Minibinder design against Arabidopsis Mediator subunit 26a

The target was the TFIIS N-terminal domain of probable mediator of RNA polymerase II transcription subunit 26a from Arabidopsis thaliana.

Target sequence: DEVMRIRDILSNKDDEKDSVLLESLRKLESMSMSVDILKDTEIGKAVNGLRRHSSDKISKLAKTLFAEWKRLVDQW

Starting binder sequence: SMVEFAIRDLRRVRRRIRVAERRARRGEPGLEEEARRILREAPEALREIARLPVVTDEEEGRIFQTVVELVAAAMRFERAVRASQ

The two are predicted to dock like this:
Amino acid sequence: DEVMRIRDILSNKDDEKDSVLLESLRKLESMSMSVDILKDTEIGKAVNGLRRHSSDKISKLAKTLFAEWKRLVDQW
Amino acid sequence: SMVEFAIRDLRRVRRRIRVAERRARRGEPGLEEEARRILREAPEALREIARLPVVTDEEEGRIFQTVVELVAAAMRFERAVRASQ
């Protein structure tokens, strides 16, 4: 599954190029996210790990996604 | 710590929800009281998250995942109850 593949890329962040990490985050941004996907993939933990990345582009997008997913979960 | 306490509390509520789901899937009657108790306790546990002091990024990620798991369990329980009606 694409979300799982992205989760693996982001979890390997110390060995991945910034361009790959940013591309992966932009793919996540375009996807429709759900509580079930967040539970099954644990993608939120992987994105959370990028919120303090040294690249501003990466850290800013990671913060935006994590906040959006927190809002999604809070709607319940 | 306060974070670990909060996570344990969320996991306790989640376990109770999963037990209740299994009871609903078995067709057990009289789950209305348990459903009401769950609907009270889950929001209470979630509100305690809002009261936590400053947490590390690692702790925040763990909290988020635990909350996701609780909400998923609650949604599954709601579906099981509806299906039994």

All structures and outcomes described here came from computation rather than measurement.

Round 1. According to the structural model, Val54Glu/Gly61Ala/Ala74Leu decreased binding. On binder helix 3, Ala61 settled against target Asn48, which glycine had only grazed, and Leu74 kept alanine's contact with target Trp76. Binder Glu54, in a loop, found no steady partner, while binder Asp57 lost its backbone hydrogen bond to target Asn48. No single edit could be blamed, and the starting design remained the parent.

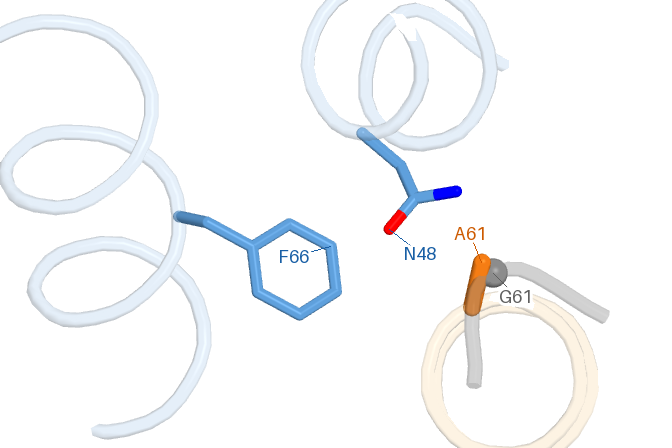
Gly61Ala beside target Asn48 and Phe66, with the old side chain gray, the new one orange and target residues blue. These views use one predicted model apiece and draw its polar contacts as dashes; only those that persist from model to model count as bonds in the text.

Round 2. With Met75Val, predicted binding deteriorated relative to the parent. The helix 3 methionine had lain against target Val35 and Trp76, whereas valine only brushed Trp76. The shorter, branched side chain probably could not span this hydrophobic patch.

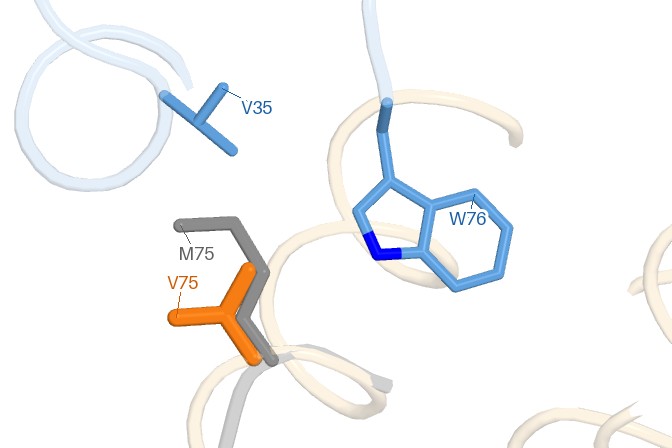
Met75Val with target Val35 and Trp76.

Round 3. The Val71Ser variant was predicted to bind about as well as the parent, which was retained. Serine loosened this helix 3 position's hold on target Val35, Val73 and Trp76. Binder Ile38 and Leu39 came into contact with that tryptophan, perhaps making up for the lost nonpolar surface.

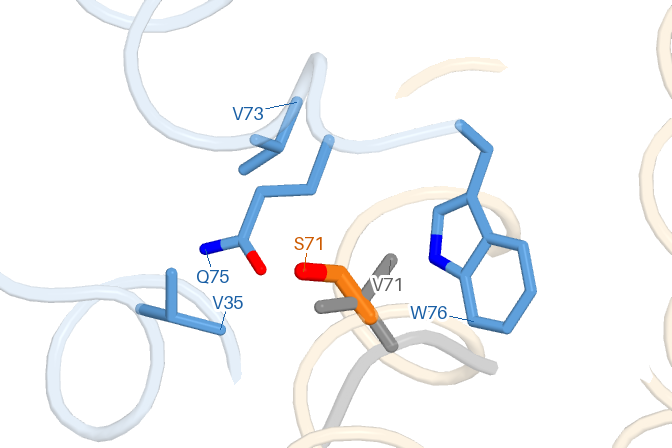
Val71Ser with target Val35, Val73, Gln75 and Trp76.

Round 4. In the model, Ile7Phe/Pro43Asp/Gly61Ala weakened binding. Binder positions 7 and 43, on helices 1 and 2, had no lasting target contact before or after, and Ala61 again met target Asn48. Both variants containing Gly61Ala had now fared worse, but that edit was never isolated, and the contacts did not explain this loss.

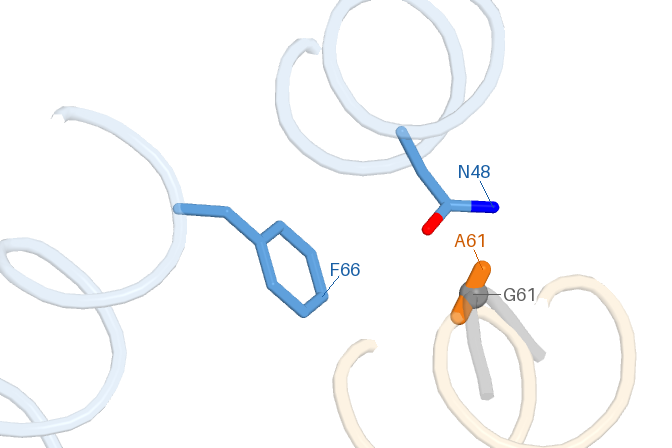
Gly61Ala with target Asn48 and Phe66.

Round 5. For Gln65Glu, computed binding fell below the parent's. This helix 3 residue still lay against target Glu42 and Lys45, but its hydrogen bond moved from the backbone of target Lys39 to that of Lys45. Placing a negative charge beside target Glu42 may have outweighed a new salt bridge between binder Glu58 and target Lys45.

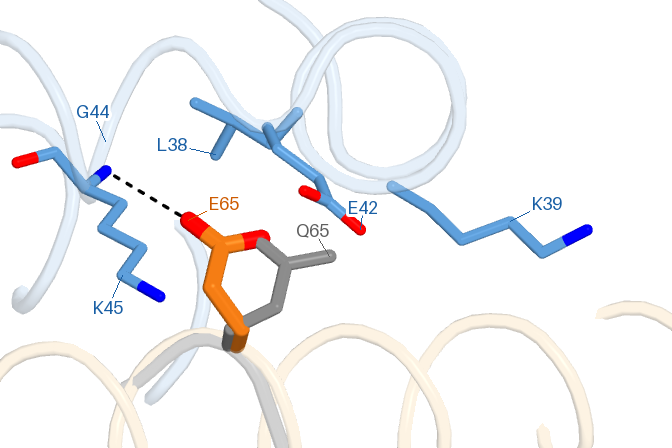
Gln65Glu with target Leu38, Lys39, Glu42, Gly44 and Lys45.

Round 6. The Ala72Phe variant was judged equivalent to the parent in predicted binding and was not kept. The ring, on helix 3, preserved alanine's contact with target Lys39 and also reached Asp36, charged neighbors that probably offered little hydrophobic burial. Binder Gln65 lost its hydrogen bond to the target Lys39 backbone without an evident net cost.

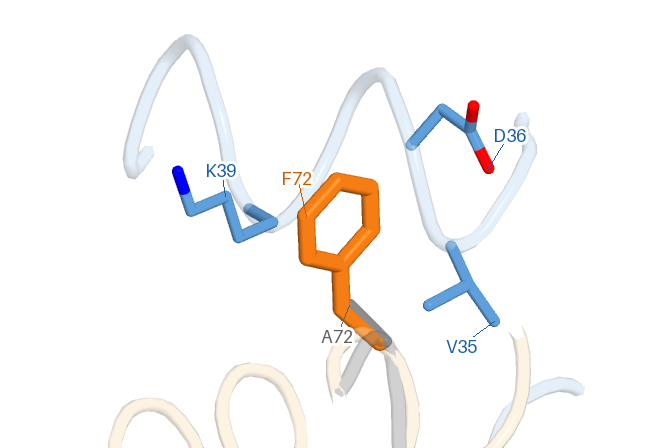
Ala72Phe with target Val35, Asp36 and Lys39.

Round 7. According to the model, Ser84Asn left binding essentially unaffected, and the parent stood. Neither polar side chain engaged the target from this site near the end of binder helix 3.

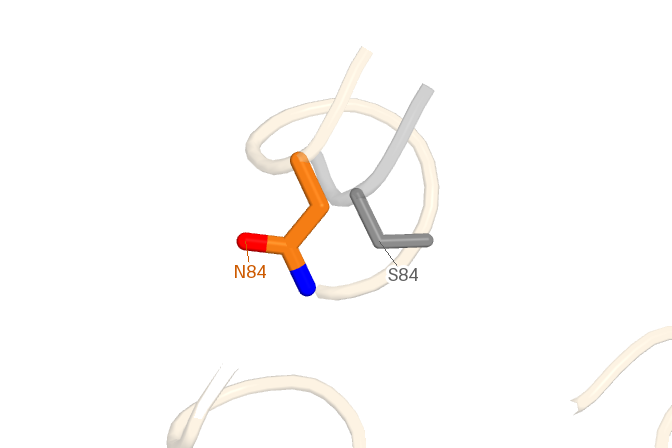
Ser84Asn, with no target residue close enough to draw.

Round 8. With Val68Pro, predicted binding deteriorated sharply. Valine had rested on target Leu38 and Lys39, but the proline variant could not be placed reliably on the target. Proline lacks the amide hydrogen needed for helical hydrogen bonding, so it probably disrupted helix 3 in the middle of the binding face.

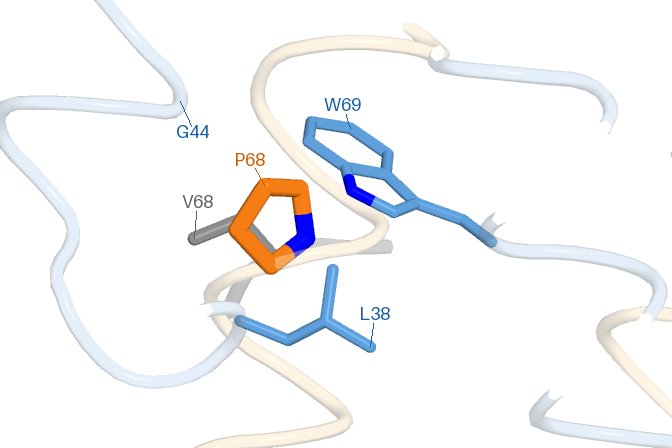
Val68Pro with target Leu38, Gly44 and Trp69, the old binder overlaid on the new pose.

Round 9. The Ala72Glu variant roughly matched the parent in modelled binding and was set aside. Glutamate stayed against target Lys39 but also approached target Asp36, so attraction and repulsion may have balanced. Binder Gln65 again lost its hydrogen bond to the target Lys39 backbone, suggesting that this bond was dispensable.

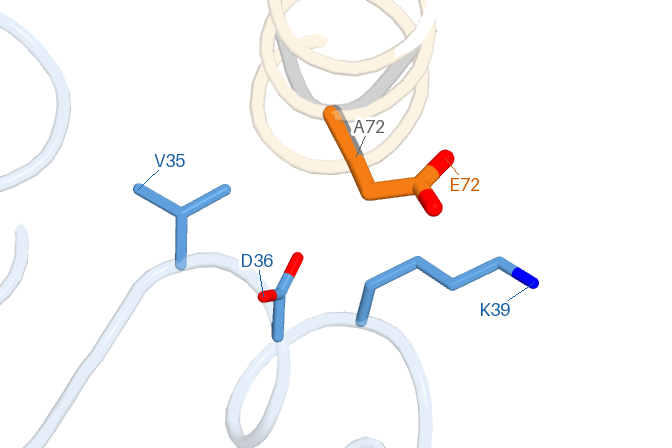
Ala72Glu with target Val35, Asp36 and Lys39.

Round 10. The model indicated that Glu32Arg/Glu48Arg/Ala72Val decreased binding. The two charge reversals lay on binder helix 2, at sites with no stable target contact in either form. Binder Val72 touched target Val35 as well as Lys39, added packing that gave no obvious reason for the decline.

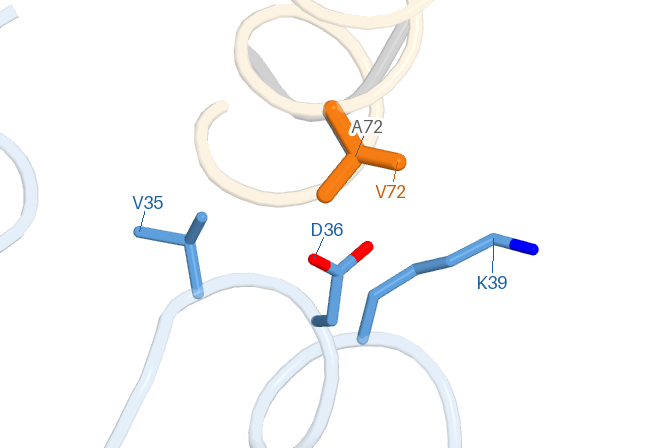
Ala72Val with target Val35, Asp36 and Lys39.

Round 11. For Ala72Val alone, predicted binding deteriorated, so this edit could do harm without the arginines. Valine again added target Val35 to the Lys39 contact. Size seemed an unlikely cause, since phenylalanine and glutamate had been tolerated. Unlike them, valine branches next to the backbone, which may have strained the helix or its fit against the target.

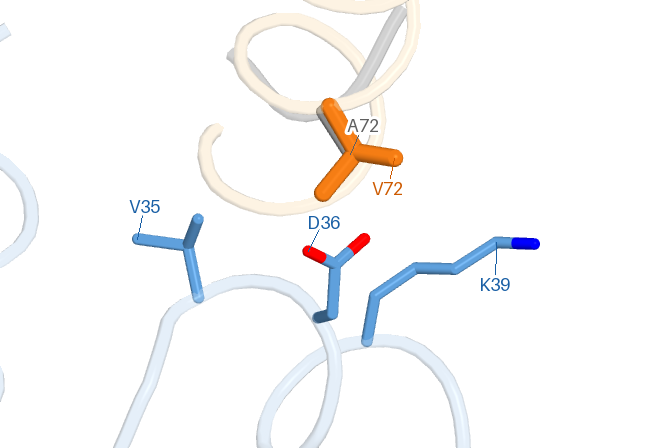
Ala72Val beside target Val35, Asp36 and Lys39.

Round 12. The Val71Trp variant was predicted to bind far worse than the parent. Tryptophan kept contact with target Val35 and Trp76 but lost Val73. Farther along the helix, binder Asp57 lost its salt bridge to target Arg52 and its backbone hydrogen bond to Asn48, suggesting that the bulky ring disturbed how the whole helix sat.

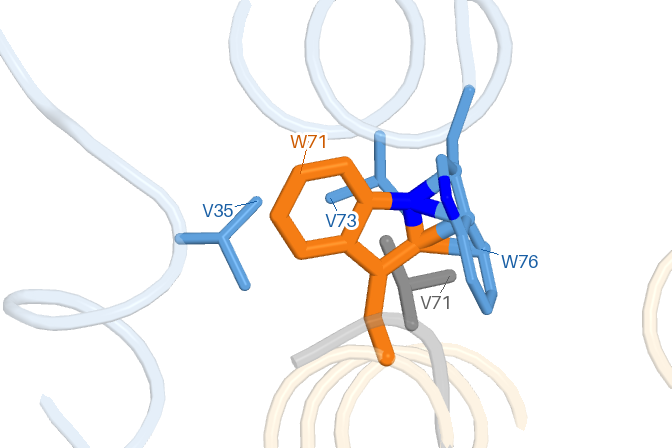
Val71Trp with target Val35, Val73 and Trp76.

Round 13. According to the model, Leu46Tyr reduced binding. The helix 2 leucine had only skimmed target Trp76, while tyrosine leaned on target Asp74 and hydrogen-bonded to it. Binder Asp57 again lost its salt bridge to target Arg52, which may have cost more than the new bond supplied.

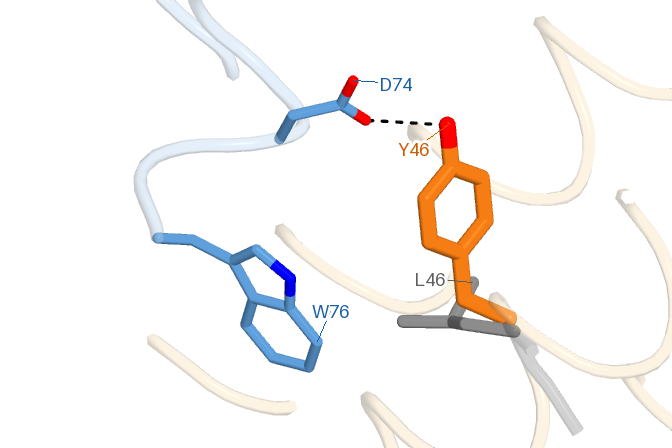
Leu46Tyr with target Asp74 and Trp76.

Round 14. With Val71Phe, predicted binding probably deteriorated. Phenylalanine retained valine's contacts with target Val35, Val73 and Trp76, so the contacts alone offered no explanation. Taken with the serine and tryptophan results, this suggested that binder position 71 accepted a smaller side chain more readily than a larger one.

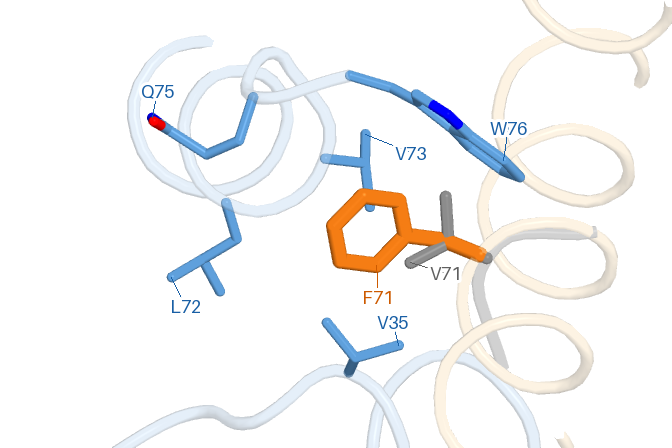
Val71Phe with target Val35, Leu72, Val73, Gln75 and Trp76.

Round 15. The Phe64Tyr/Gln65Asn/Val68Trp variant was judged about equal to the parent in computed binding and was not adopted. The binder shifted, and its Trp68 reached target Gly44, Phe66, Trp69 and Val73, a surface previously covered by binder Phe64. Tyr64 hydrogen-bonded to target Asp74, and Asn65 to target Asn48. These gains may have been offset by binder Asp57 losing its links to target Asn48 and Arg52.

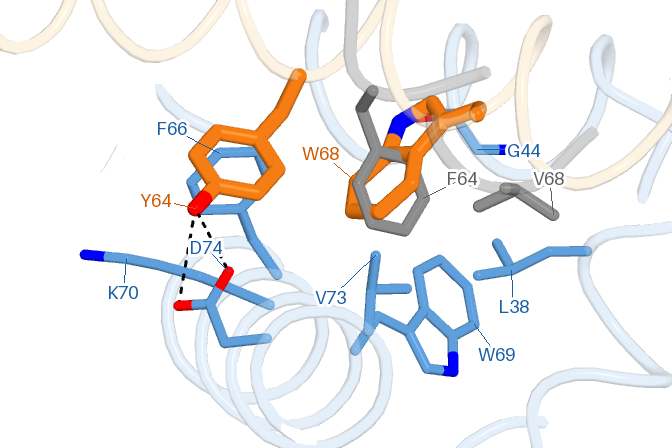
Val68Trp and Phe64Tyr with target Leu38, Gly44, Phe66, Trp69, Lys70, Val73 and Asp74.

Round 16. In the model, Val68Trp alone increased binding slightly, and the variant became the parent. Where valine had met target Leu38 and Lys39, tryptophan covered Leu38, Gly44, Phe66 and Trp69 and hydrogen-bonded to the Trp69 backbone. Binder Phe64 gave up target Gly44, Phe66 and Trp69. The gain was perhaps small because one aromatic ring largely took over from another.

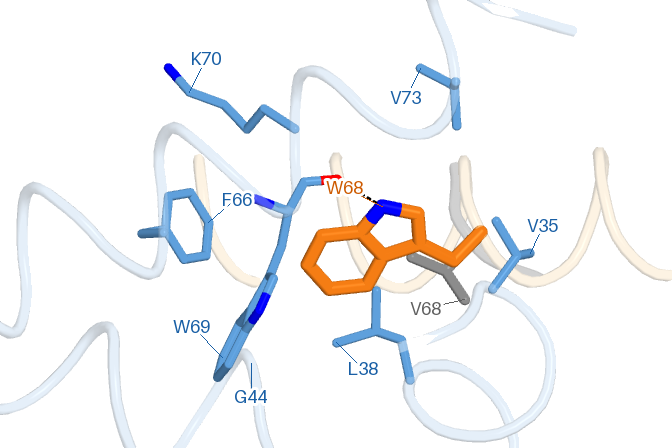
Val68Trp with target Val35, Leu38, Gly44, Phe66, Trp69, Lys70 and Val73.

Round 17. With Pro43Arg/Trp68Val/Ala74Gly, predicted binding improved, giving a new parent that undid the preceding edit. Binder Val68 returned to target Leu38 and Lys39, and binder Phe64 regained target Gly44 and Phe66. Gly74 scarcely reached target Trp76, but from helix 2, Arg43 lay against that tryptophan and hydrogen-bonded to its backbone, while binder Leu39 joined the packing. Removing the alanine methyl may have let the ring settle against helix 2, although the edits' contributions were not separated.

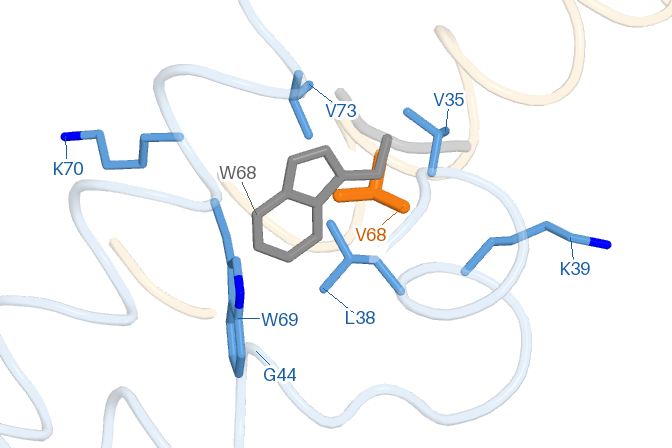
Trp68Val with target Val35, Leu38, Lys39, Gly44, Trp69, Lys70 and Val73.

Round 18. The Glu34Gln/Leu39Gly/Glu60Thr variant was predicted to bind much like the parent, which stayed in place. Binder position 34 remained off the interface. Gly39 lost leucine's contact with target Trp76, and binder Arg43 and Leu46 also let go of it. On helix 3, Thr60 kept contact with target Phe66 but lacked glutamate's salt bridges to Arg51 and Lys70. The contacts did not show why these losses were tolerated.

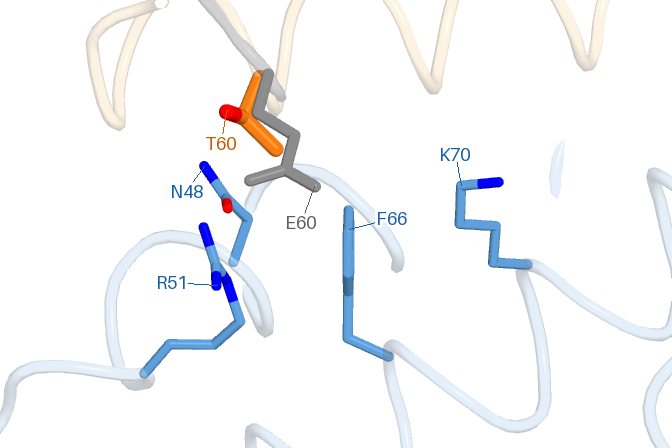
Glu60Thr with target Asn48, Arg51, Phe66 and Lys70.

Round 19. According to the model, Glu60Thr alone increased binding slightly, and it was kept. Threonine again rested on target Phe66 without the salt bridges to Arg51 and Lys70. A small neutral side chain may have been less costly to bury beside that ring than a carboxylate. The result suggested that the other edits in round 18 had together cancelled a small gain.

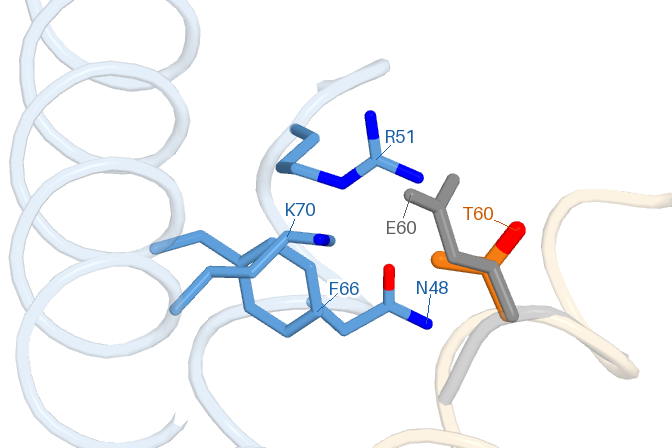
Glu60Thr beside target Asn48, Arg51, Phe66 and Lys70.

The best design came from round 19 and carried Pro43Arg/Glu60Thr/Ala74Gly. It was predicted to bind far better than the starting design, with a confidently modelled interface.

Final binder sequence: SMVEFAIRDLRRVRRRIRVAERRARRGEPGLEEEARRILREAREALREIARLPVVTDEETGRIFQTVVELVAAGMRFERAVRASQ

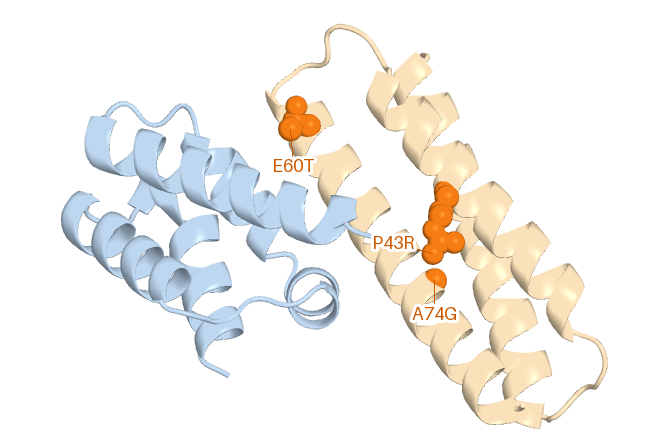
The final complex, with the target pale blue, the binder pale orange and side chains that differ from the start as orange spheres.

The predictions favored a largely nonpolar face on binder helix 3. Aromatic Phe64 covered target Gly44, Phe66, Trp69, Lys70 and Val73, and Val68 met target Leu38 and Lys39. Tryptophan at binder position 68 helped slightly in the starting background but competed with Phe64 for the same surface. A compact residue at 71 and the long methionine at 75 suited target Val35 and Trp76. The best design further surrounded that tryptophan with binder Leu39, Ala42, Arg43, Leu46 and Glu78, alongside glycine at 74.

At the polar end, the predictions favored keeping binder Asp57 within reach of target Asn48, Arg51 and Arg52, with neutral threonine at binder position 60 and glutamine at 65. They disfavored proline at 68, aromatic bulk at 71 (clearly for tryptophan, probably for phenylalanine), valine at 72 or 75, glutamate at 65 and tyrosine at 46. Alanine at 61 remained suspect, though it was only tried alongside other edits.